User: My target is the bacterial ribonuclease VapC: MKYLLDTNIVAYIIKKRPLEVLHKLQSLDWTEIAISSIVVAELWYGVEKSQLKEQNKTALEAFLRPFTVLDFDTQAAEAYASIRADLESKGKIIGANDLLISAHALSHGLILVTNNTKEFDRVGGLQIENWITNE

The starting design is a 64-residue minibinder: RILAFFAFDLSLRYARQGDAPLAYAAYQLYRIFDRASRGADISEEEIAEMDRLYAALGLDDFGR

A model of the two together, with the target as the first chain:
Amino acid sequence: MKYLLDTNIVAYIIKKRPLEVLHKLQSLDWTEIAISSIVVAELWYGVEKSQLKEQNKTALEAFLRPFTVLDFDTQAAEAYASIRADLESKGKIIGANDLLISAHALSHGLILVTNNTKEFDRVGGLQIENWITNE
Amino acid sequence: RILAFFAFDLSLRYARQGDAPLAYAAYQLYRIFDRASRGADISEEEIAEMDRLYAALGLDDFGR
């Protein structure tokens, strides 16, 4: 298990599919990819707000089925506290859910996959990849 | 293989719901993703078909 996916990346994979995302994913097994329970919560929130709620529900269920969903545990909580204190000491702010997701990735030593590199670059020690280069 | 697996599972879910048009749309999307995962080039025609299938499946609006 190597990668943790950000909410925007999952949504992008489901709703938009540039060919380079397709090629990247065909080189990976779904056992290499984890999804945080925080991301799952954000994705279900998106479904609840959708104009096509039932279709989006079906799509999310199908997408999540093969992946490991990691619960936000006490090790992630400890990493969260450390990261939050460090960012506050530097006067840097990131979104609350992004902070939780960052902590989750760090606690498992996973590479965070996101297209919002500006926000996540503020988190020290976090390894980041962006799989969406043209959009 | 992930996107092919997603589309195939989606087709099965719509078939179980009794929605044959959506099940067929998802299956056609699976065929495109499966060919691409085997190294086939995706033609401009297949790209246009993917766009139509995404719209029919409501995937363009995911999370909106």
């Amino acid at each position: 298990m190597k990668y943790l996916l950000d909410t925007n990346i999952v949504a992008y994979i489901i709703k938009k599919r540039p060919l380079e995302v397709l090629h990247k994913l065909q080189s990976l097994d779904w056992t290499e990819i984890a999804i945080s329970s925080i991301v799952v919560a954000e994705l279900w929130y998106g479904v609840e707000k959708s104009q096509l709620k039932e279709q989006n529900k079906t799509a999310l269920e199908a997408f999540l089925r093969p992946f490991t969903v990691l619960d936000f545990d006490t090790q992630a909580a400890e990493a969260y506290a450390s990261i939050r204190a460090d960012l506050e000491s530097k006067g840097k702010i990131i979104g609350a859910n992004d902070l939780l997701i960052s902590a989750h990735a760090l606690s498992h030593g996973l590479i965070l996959v996101t297209n919002n590199t500006k926000e996540f670059d503020r988190v020290g020690g976090l390894q980041i990849e962006n799989w969406i280069t043209n959009e | 293989r992930i996107l092919a697996f997603f589309a195939f599972d989606l087709s099965l879910r719509y078939a179980r719901q009794g929605d044959a048009p959506l099940a067929y749309a998802a299956y056609q999307l699976y065929r495109i993703f499966d060919r691409a995962s085997r190294g086939a080039d995706i033609s401009e025609e297949e790209i246009a078909e993917m766009d139509r299938l995404y719209a029919a499946l409501g995937l363009d609006d995911f999370g909106r």

How does it sit on the target?

Model: Its first helix lays Ile2, Phe5 and Phe6 against a surface that includes target Trp30, Phe63, Pro66 and Phe67. In the binder's tail, Phe62 nestles among target Ala11, Ile14, Lys15, Val47, Asn56 and Leu60. Binder Asp9, Arg13 and Asp51 form salt bridges with target Arg65, Glu61 and Arg17, respectively. All structures and effects on binding here are computed judgments of a modelled interface, not measurements.

User: What does changing binder phenylalanine 5 to methionine do?

Model: Phe5 rests on target Trp30 and Pro66. The candidate ranks about level with the start, which remains the working design. Methionine reaches the same residues, so a flexible nonpolar chain seems able to replace the ring.

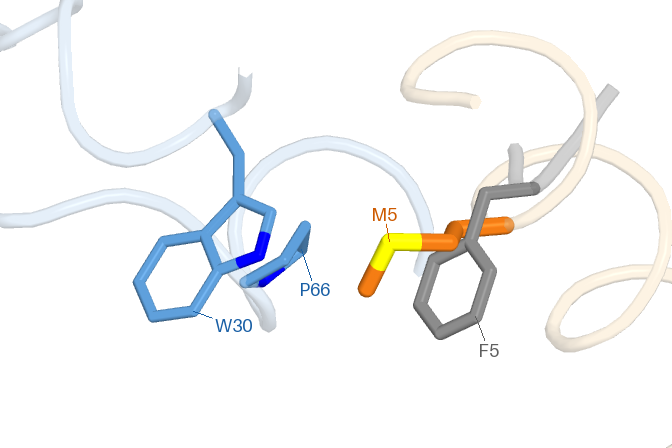
Phenylalanine 5 to methionine, with the old side chain gray, the new one orange, and target Trp30 and Pro66 blue. Throughout, dashed lines are the polar contacts of just the one model drawn; the description keeps to bonds found in a majority of the models.

User: And phenylalanine 62 to arginine?

Model: Phe62 occupies the pocket around target Ile14, Val47 and Leu60. This ranks worse, and the binder cannot be placed reliably. A charged group probably suits those nonpolar walls poorly.

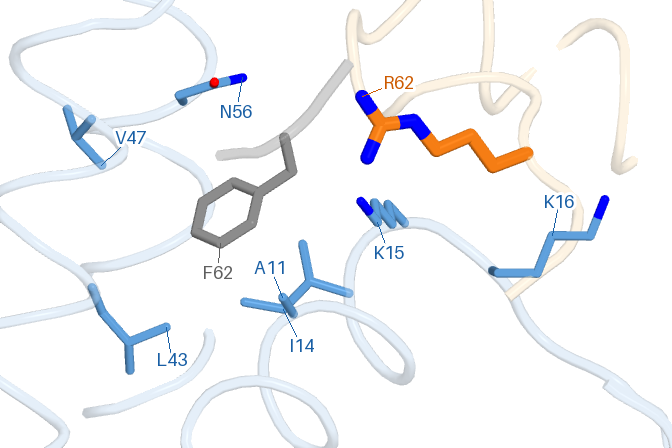
Phenylalanine 62 to arginine, overlaid on the earlier pose near target Ile14, Lys15 and Val47.

User: What about leucine 22 to tyrosine with alanine 56 to glutamate?

Model: Binder Leu22 leans on target Gln55, which binder Ala56 only grazes. The ranking hardly moves. Tyr22 adds a hydrogen bond to Gln55, perhaps merely replacing one with water, while Glu56 stays peripheral.

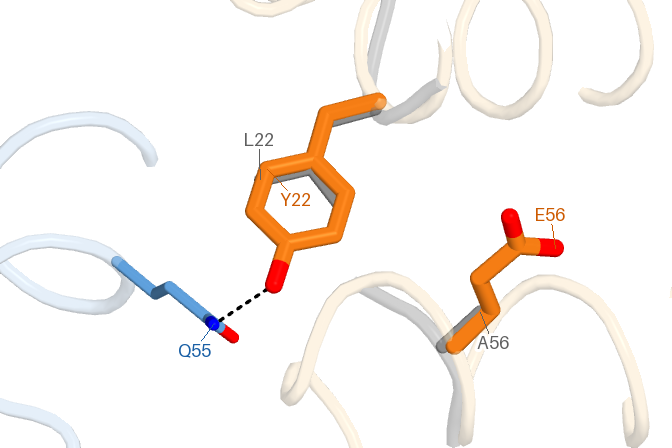
Leucine 22 to tyrosine and alanine 56 to glutamate, beside target Gln55.

User: Leucine 3 to lysine together with leucine 22 to lysine?

Model: These leucines touch target Leu25 and Gln55, respectively. The pair ranks worse, with no dependable pose. A charge beside Leu25 may be unfavorable, but either substitution could be responsible.

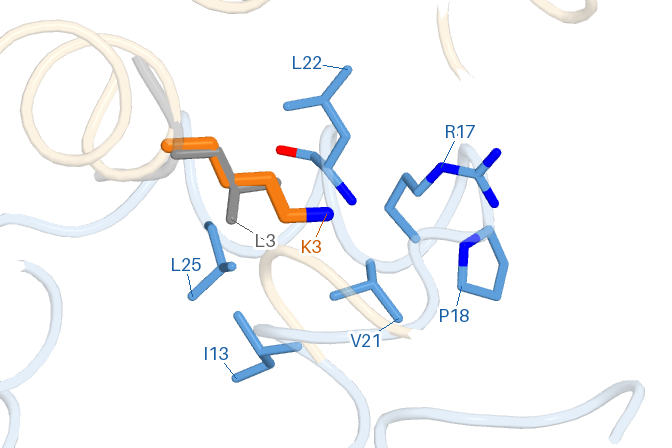
Leucine 3 to lysine, overlaid on the earlier pose near target Pro18, Leu22 and Leu25.

User: How does isoleucine 2 to arginine fare?

Model: Ile2 lies against target Trp30 and Phe67. Arginine ranks worse and leaves the placement uncertain, plausibly because that aromatic patch prefers a compact hydrophobic partner.

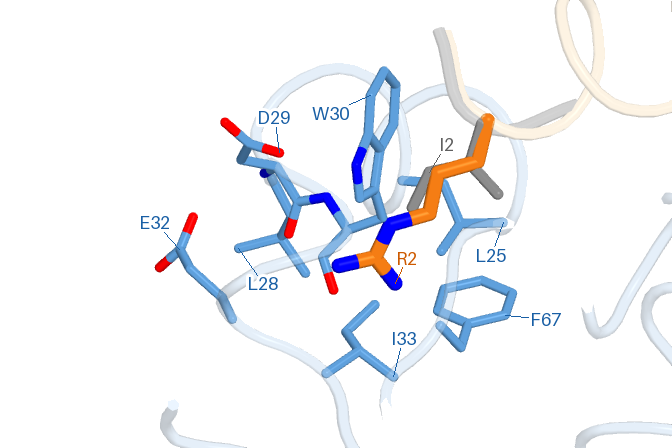
Isoleucine 2 to arginine, overlaid on the earlier pose near target Leu28, Trp30 and Phe67.

User: Phenylalanine 5 to leucine?

Model: The ring contacts target Trp30 and Pro66, and replacing it leaves the rank essentially unchanged. Leucine keeps only Pro66, suggesting that this position's contact with Trp30 is dispensable here.

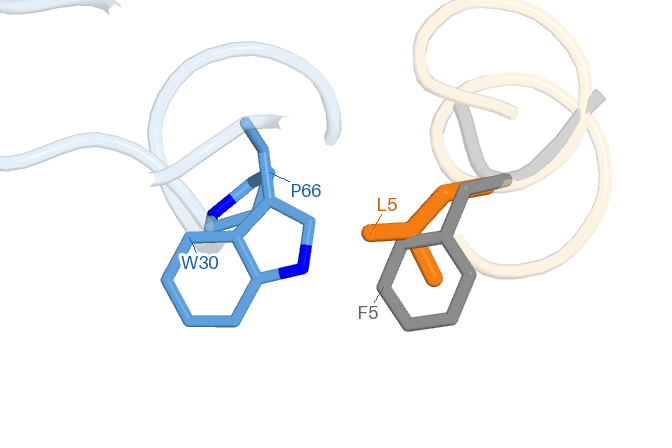
Phenylalanine 5 to leucine, with target Trp30 and Pro66.

User: Isoleucine 2 to threonine?

Model: Ile2 again starts on target Trp30 and Phe67. The candidate ranks worse, and its pose is unresolved. Threonine branches like isoleucine but is smaller and polar, so, like arginine, it probably serves this patch poorly.

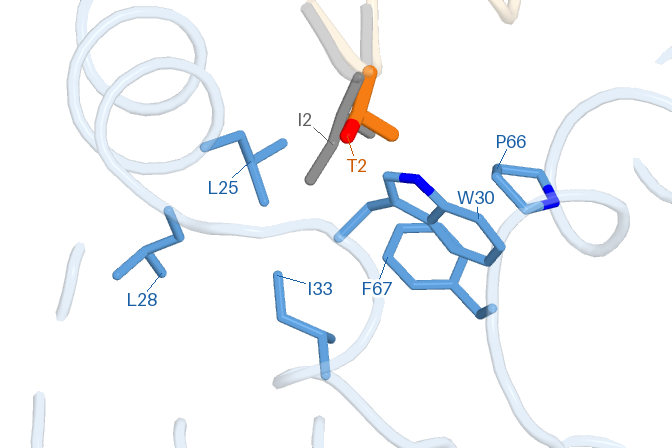
Isoleucine 2 to threonine, near target Leu25, Trp30 and Phe67.

User: What happens with isoleucine 2 to asparagine plus phenylalanine 6 to arginine?

Model: Ile2 covers that same patch, and Phe6 meets target Ala59, Ala62 and Phe63. This ranks worse. No trustworthy pose emerges; both substitutions put polar groups where nonpolar packing was, a likely cost that cannot be divided between them.

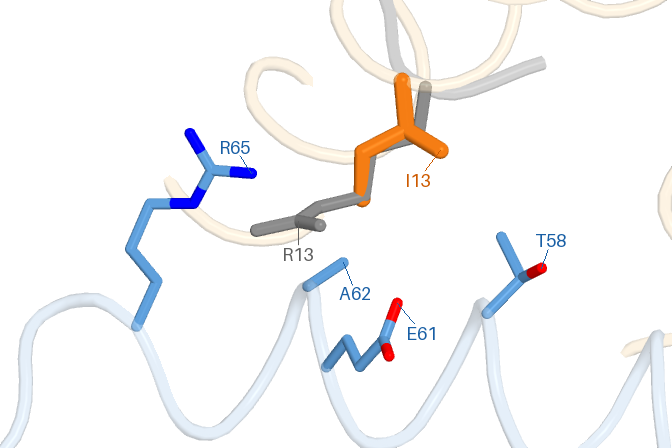
Arginine 13 to isoleucine, with target Thr58, Glu61, Ala62 and Arg65.

User: And arginine 13 to isoleucine, which comes just before that pair in the order of candidates?

Model: Arg13 touches target Thr58 and Ala62 and forms its salt bridge with Glu61, but sits near the like-charged target Arg65. The rank stays about the same. Isoleucine retains Thr58 and Ala62, and losing both attraction and repulsion may roughly cancel. The start is still the working design after both candidates.

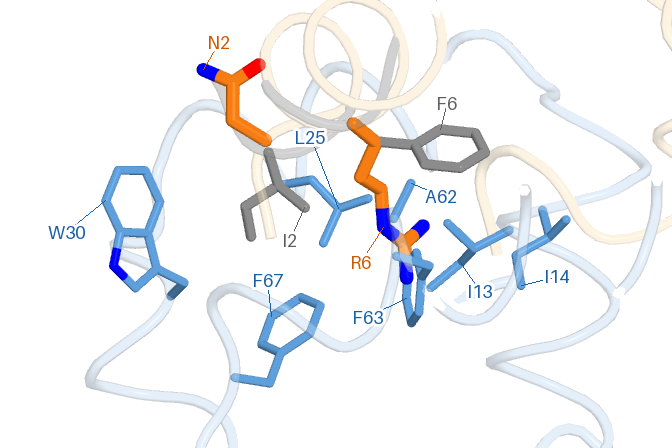
Isoleucine 2 to asparagine and phenylalanine 6 to arginine, overlaid on the earlier pose near target Trp30, Phe63 and Phe67.

User: Phenylalanine 33 to tyrosine?

Model: Phe33, in the binder's second helix, has no consistent contact with the target. Tyrosine ranks better, and this becomes the working design. Tyr33 now meets target Leu22. Its hydroxyl may suit a partly exposed edge while the ring packs, though no hydrogen bond to the target appears.

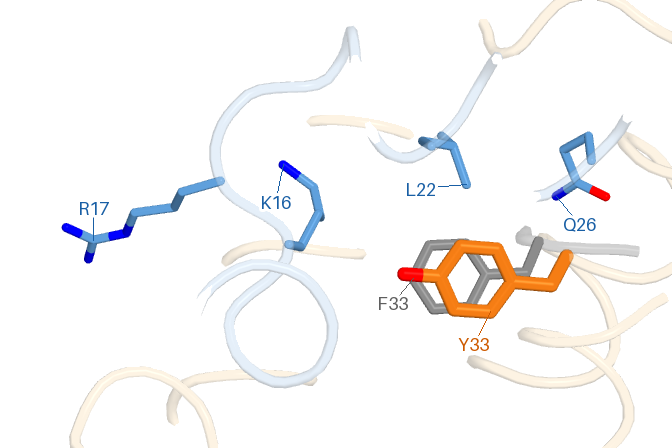
Phenylalanine 33 to tyrosine, near target Arg17, Leu22 and Gln26.

User: Aspartate 9 to asparagine with glutamine 17 to alanine?

Model: Asp9 touches target Ala62 and pairs with Arg65, while binder Gln17 hydrogen-bonds to target Thr58. The candidate roughly ties with the working design and is not kept. Asn9 still touches Ala62, but both polar links vanish, so they seem to contribute little.

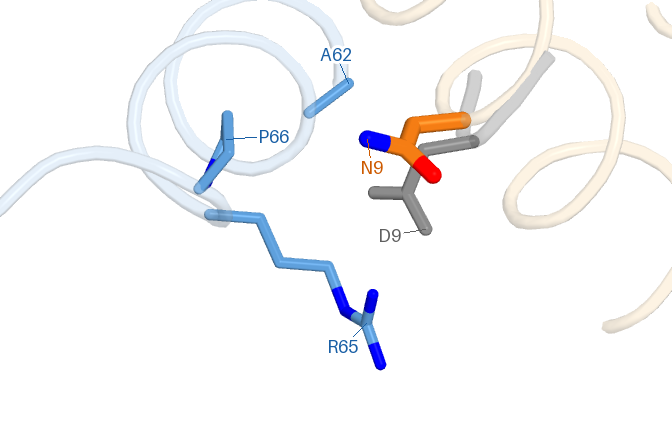
Aspartate 9 to asparagine, with target Ala62, Arg65 and Pro66.

User: Tyrosine 33 to methionine and aspartate 61 to tryptophan?

Model: Tyr33 rests on target Leu22, and Asp61 in the tail skims target Leu52 and Asn56. Together they rank far worse, without a reliable placement. Losing the ring or crowding the tail could each explain it.

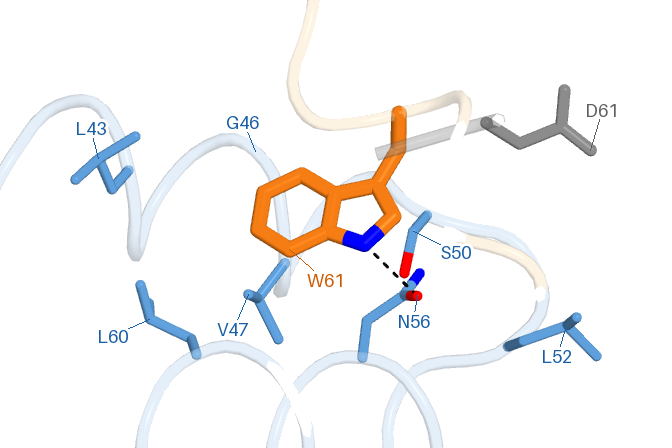
Aspartate 61 to tryptophan, near target Val47, Leu52 and Asn56.

User: Leucine 59 to phenylalanine with phenylalanine 62 to arginine?

Model: Leu59 brushes target Ile14, Lys15 and Ala59, next to the pocket holding binder Phe62. The result ranks far worse, and the pose is uncertain. Arginine at 62 already hurts alone, making it the likelier cause.

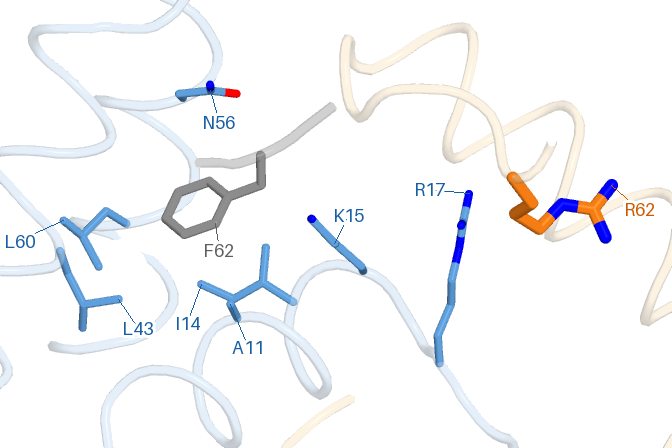
Phenylalanine 62 to arginine, overlaid on the earlier pose near target Ala11, Ile14 and Leu60.

User: Aspartate 61 to tyrosine plus phenylalanine 62 to histidine?

Model: Asp61 only just reaches target Leu52 and Asn56, whereas Phe62 fills its pocket. This candidate ranks far worse and has no settled pose. Disturbed pocket packing is plausible, though the pair cannot separate the two effects.

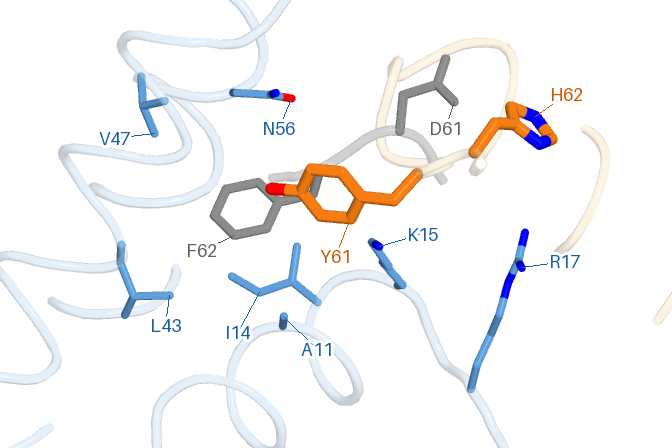
Aspartate 61 to tyrosine and phenylalanine 62 to histidine, overlaid on the earlier pose near target Ile14, Val47 and Asn56.

User: And phenylalanine 62 to histidine alone?

Model: Phe62 has the same neighbors, including target Ile14, Val47 and Leu60. Histidine alone ranks far worse, again with no reliable pose. A ring is apparently insufficient when it is smaller and more polar.

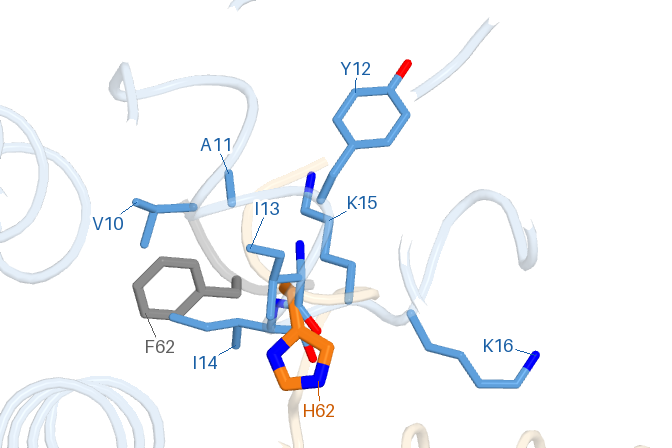
Phenylalanine 62 to histidine, overlaid on the earlier pose near target Ala11, Ile14 and Lys15.

User: Arginine 1 to asparagine with phenylalanine 5 to methionine?

Model: Arg1 grazes target Gln26, and in this working design Phe5 has no persistent target contact. The pair ranks far better, and both are carried forward. Met5 reaches target Trp30 and Pro66, while Asn1 still only grazes Gln26. Restored packing may help, but methionine alone is neutral in the starting design, so neither substitution can take sole credit.

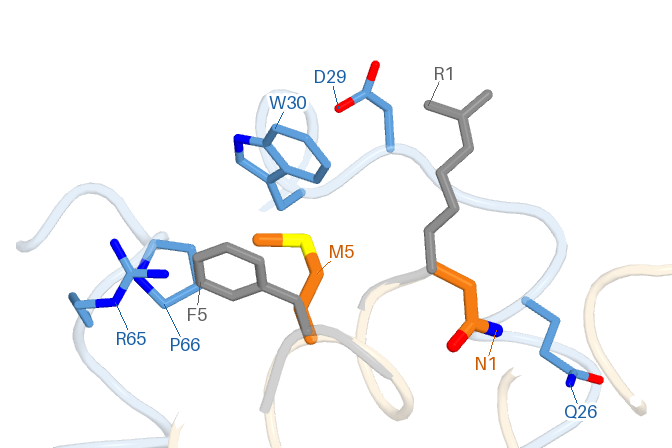
Arginine 1 to asparagine and phenylalanine 5 to methionine, with target Gln26, Trp30 and Pro66.

User: Leucine 3 to tryptophan and tyrosine 54 to tryptophan?

Model: Leu3 sits on target Leu22 and Leu25, and Tyr54, in the third helix, on target Lys15 and Lys16. This ranks far worse. Trp3 moves to target Ile13, Ile14, Pro18 and Phe63, while Trp54 scarcely reaches Ile14. Binder Phe62 loses target Ala11 and Val47, suggesting that the added bulk shifts the fit.

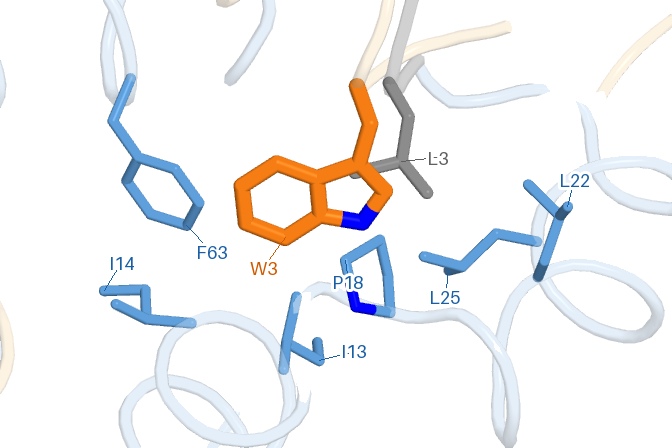
Leucine 3 to tryptophan, among target Ile13, Ile14, Pro18, Leu22, Leu25 and Phe63.

User: Arginine 13 to isoleucine with glycine 63 to leucine?

Model: Arg13 contacts target Thr58, Glu61 and Ala62, while Gly63 has no lasting contact. The candidate ranks better and becomes the working design. Isoleucine keeps those neighbors, without the salt bridge or the nearby like charge. Leu63 settles against target Gly46 and Val47, and its backbone hydrogen-bonds to target Asn56; binder Arg64 gains a backbone bond with target Leu52. Since the substitution at 13 is neutral alone, a better-seated tail is the likelier reason, though leucine is never isolated.

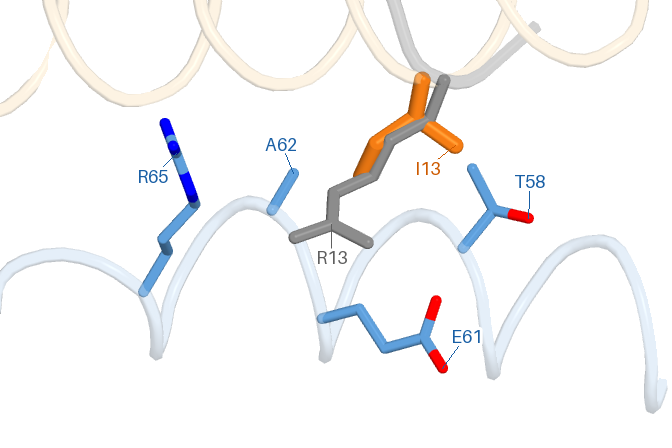
Arginine 13 to isoleucine, beside target Thr58, Glu61, Ala62 and Arg65.

User: Serine 37 to leucine and isoleucine 47 to aspartate?

Model: Ser37 lightly touches target Gln26, and Ile47 lies on target Leu19. This ranks far worse. Neither new residue holds a target contact, and binder Tyr33 and Tyr54 lose target Leu22 and Lys15, respectively. Replacing a hydrophobic contact with a charge may loosen this side, though Leu37 could contribute.

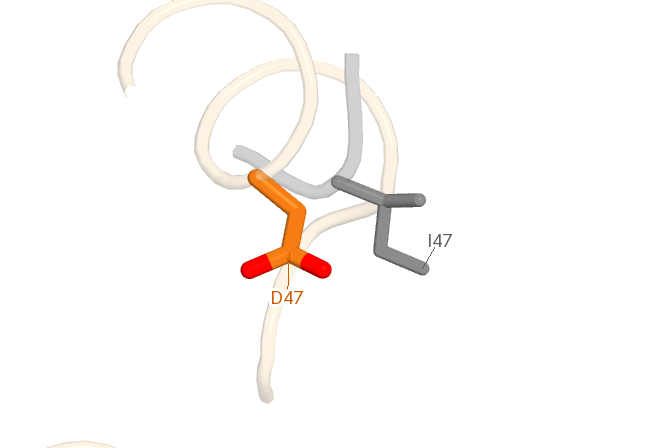
Isoleucine 47 to aspartate, with the old binder overlaid on the new pose and no target residue near enough to draw.

User: Which design is best overall?

Model: It carries arginine 1 to asparagine, phenylalanine 5 to methionine, arginine 13 to isoleucine, phenylalanine 33 to tyrosine and glycine 63 to leucine. It ranks far better than the start, with a confidently predicted interface: NILAMFAFDLSLIYARQGDAPLAYAAYQLYRIYDRASRGADISEEEIAEMDRLYAALGLDDFLR

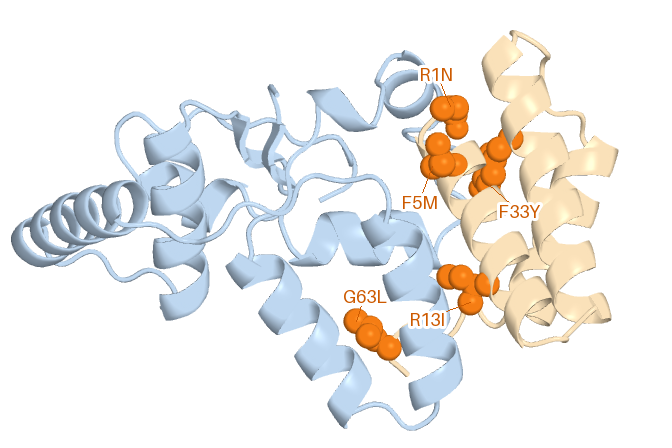
The final complex, with the target pale blue, the binder pale orange and side chains that differ from the start as orange spheres.

User: So what does this target want from a binder?

Model: The predictions favor hydrophobic anchors at both ends: Ile2 by target Trp30, and Phe62 in the pocket around target Ile14 and Leu60. They also favor Tyr33 against target Leu22. Paired substitutions give less direct support to nonpolar Leu3, Met5, Phe6, Ile47 and Leu63. The polar links from binder positions 9, 13 and 17 appear expendable. The predictions disfavor polar or charged residues at 2 and 62 and, less certainly, charges at 3, 6 and 47 or tryptophans at 3 and 54 together.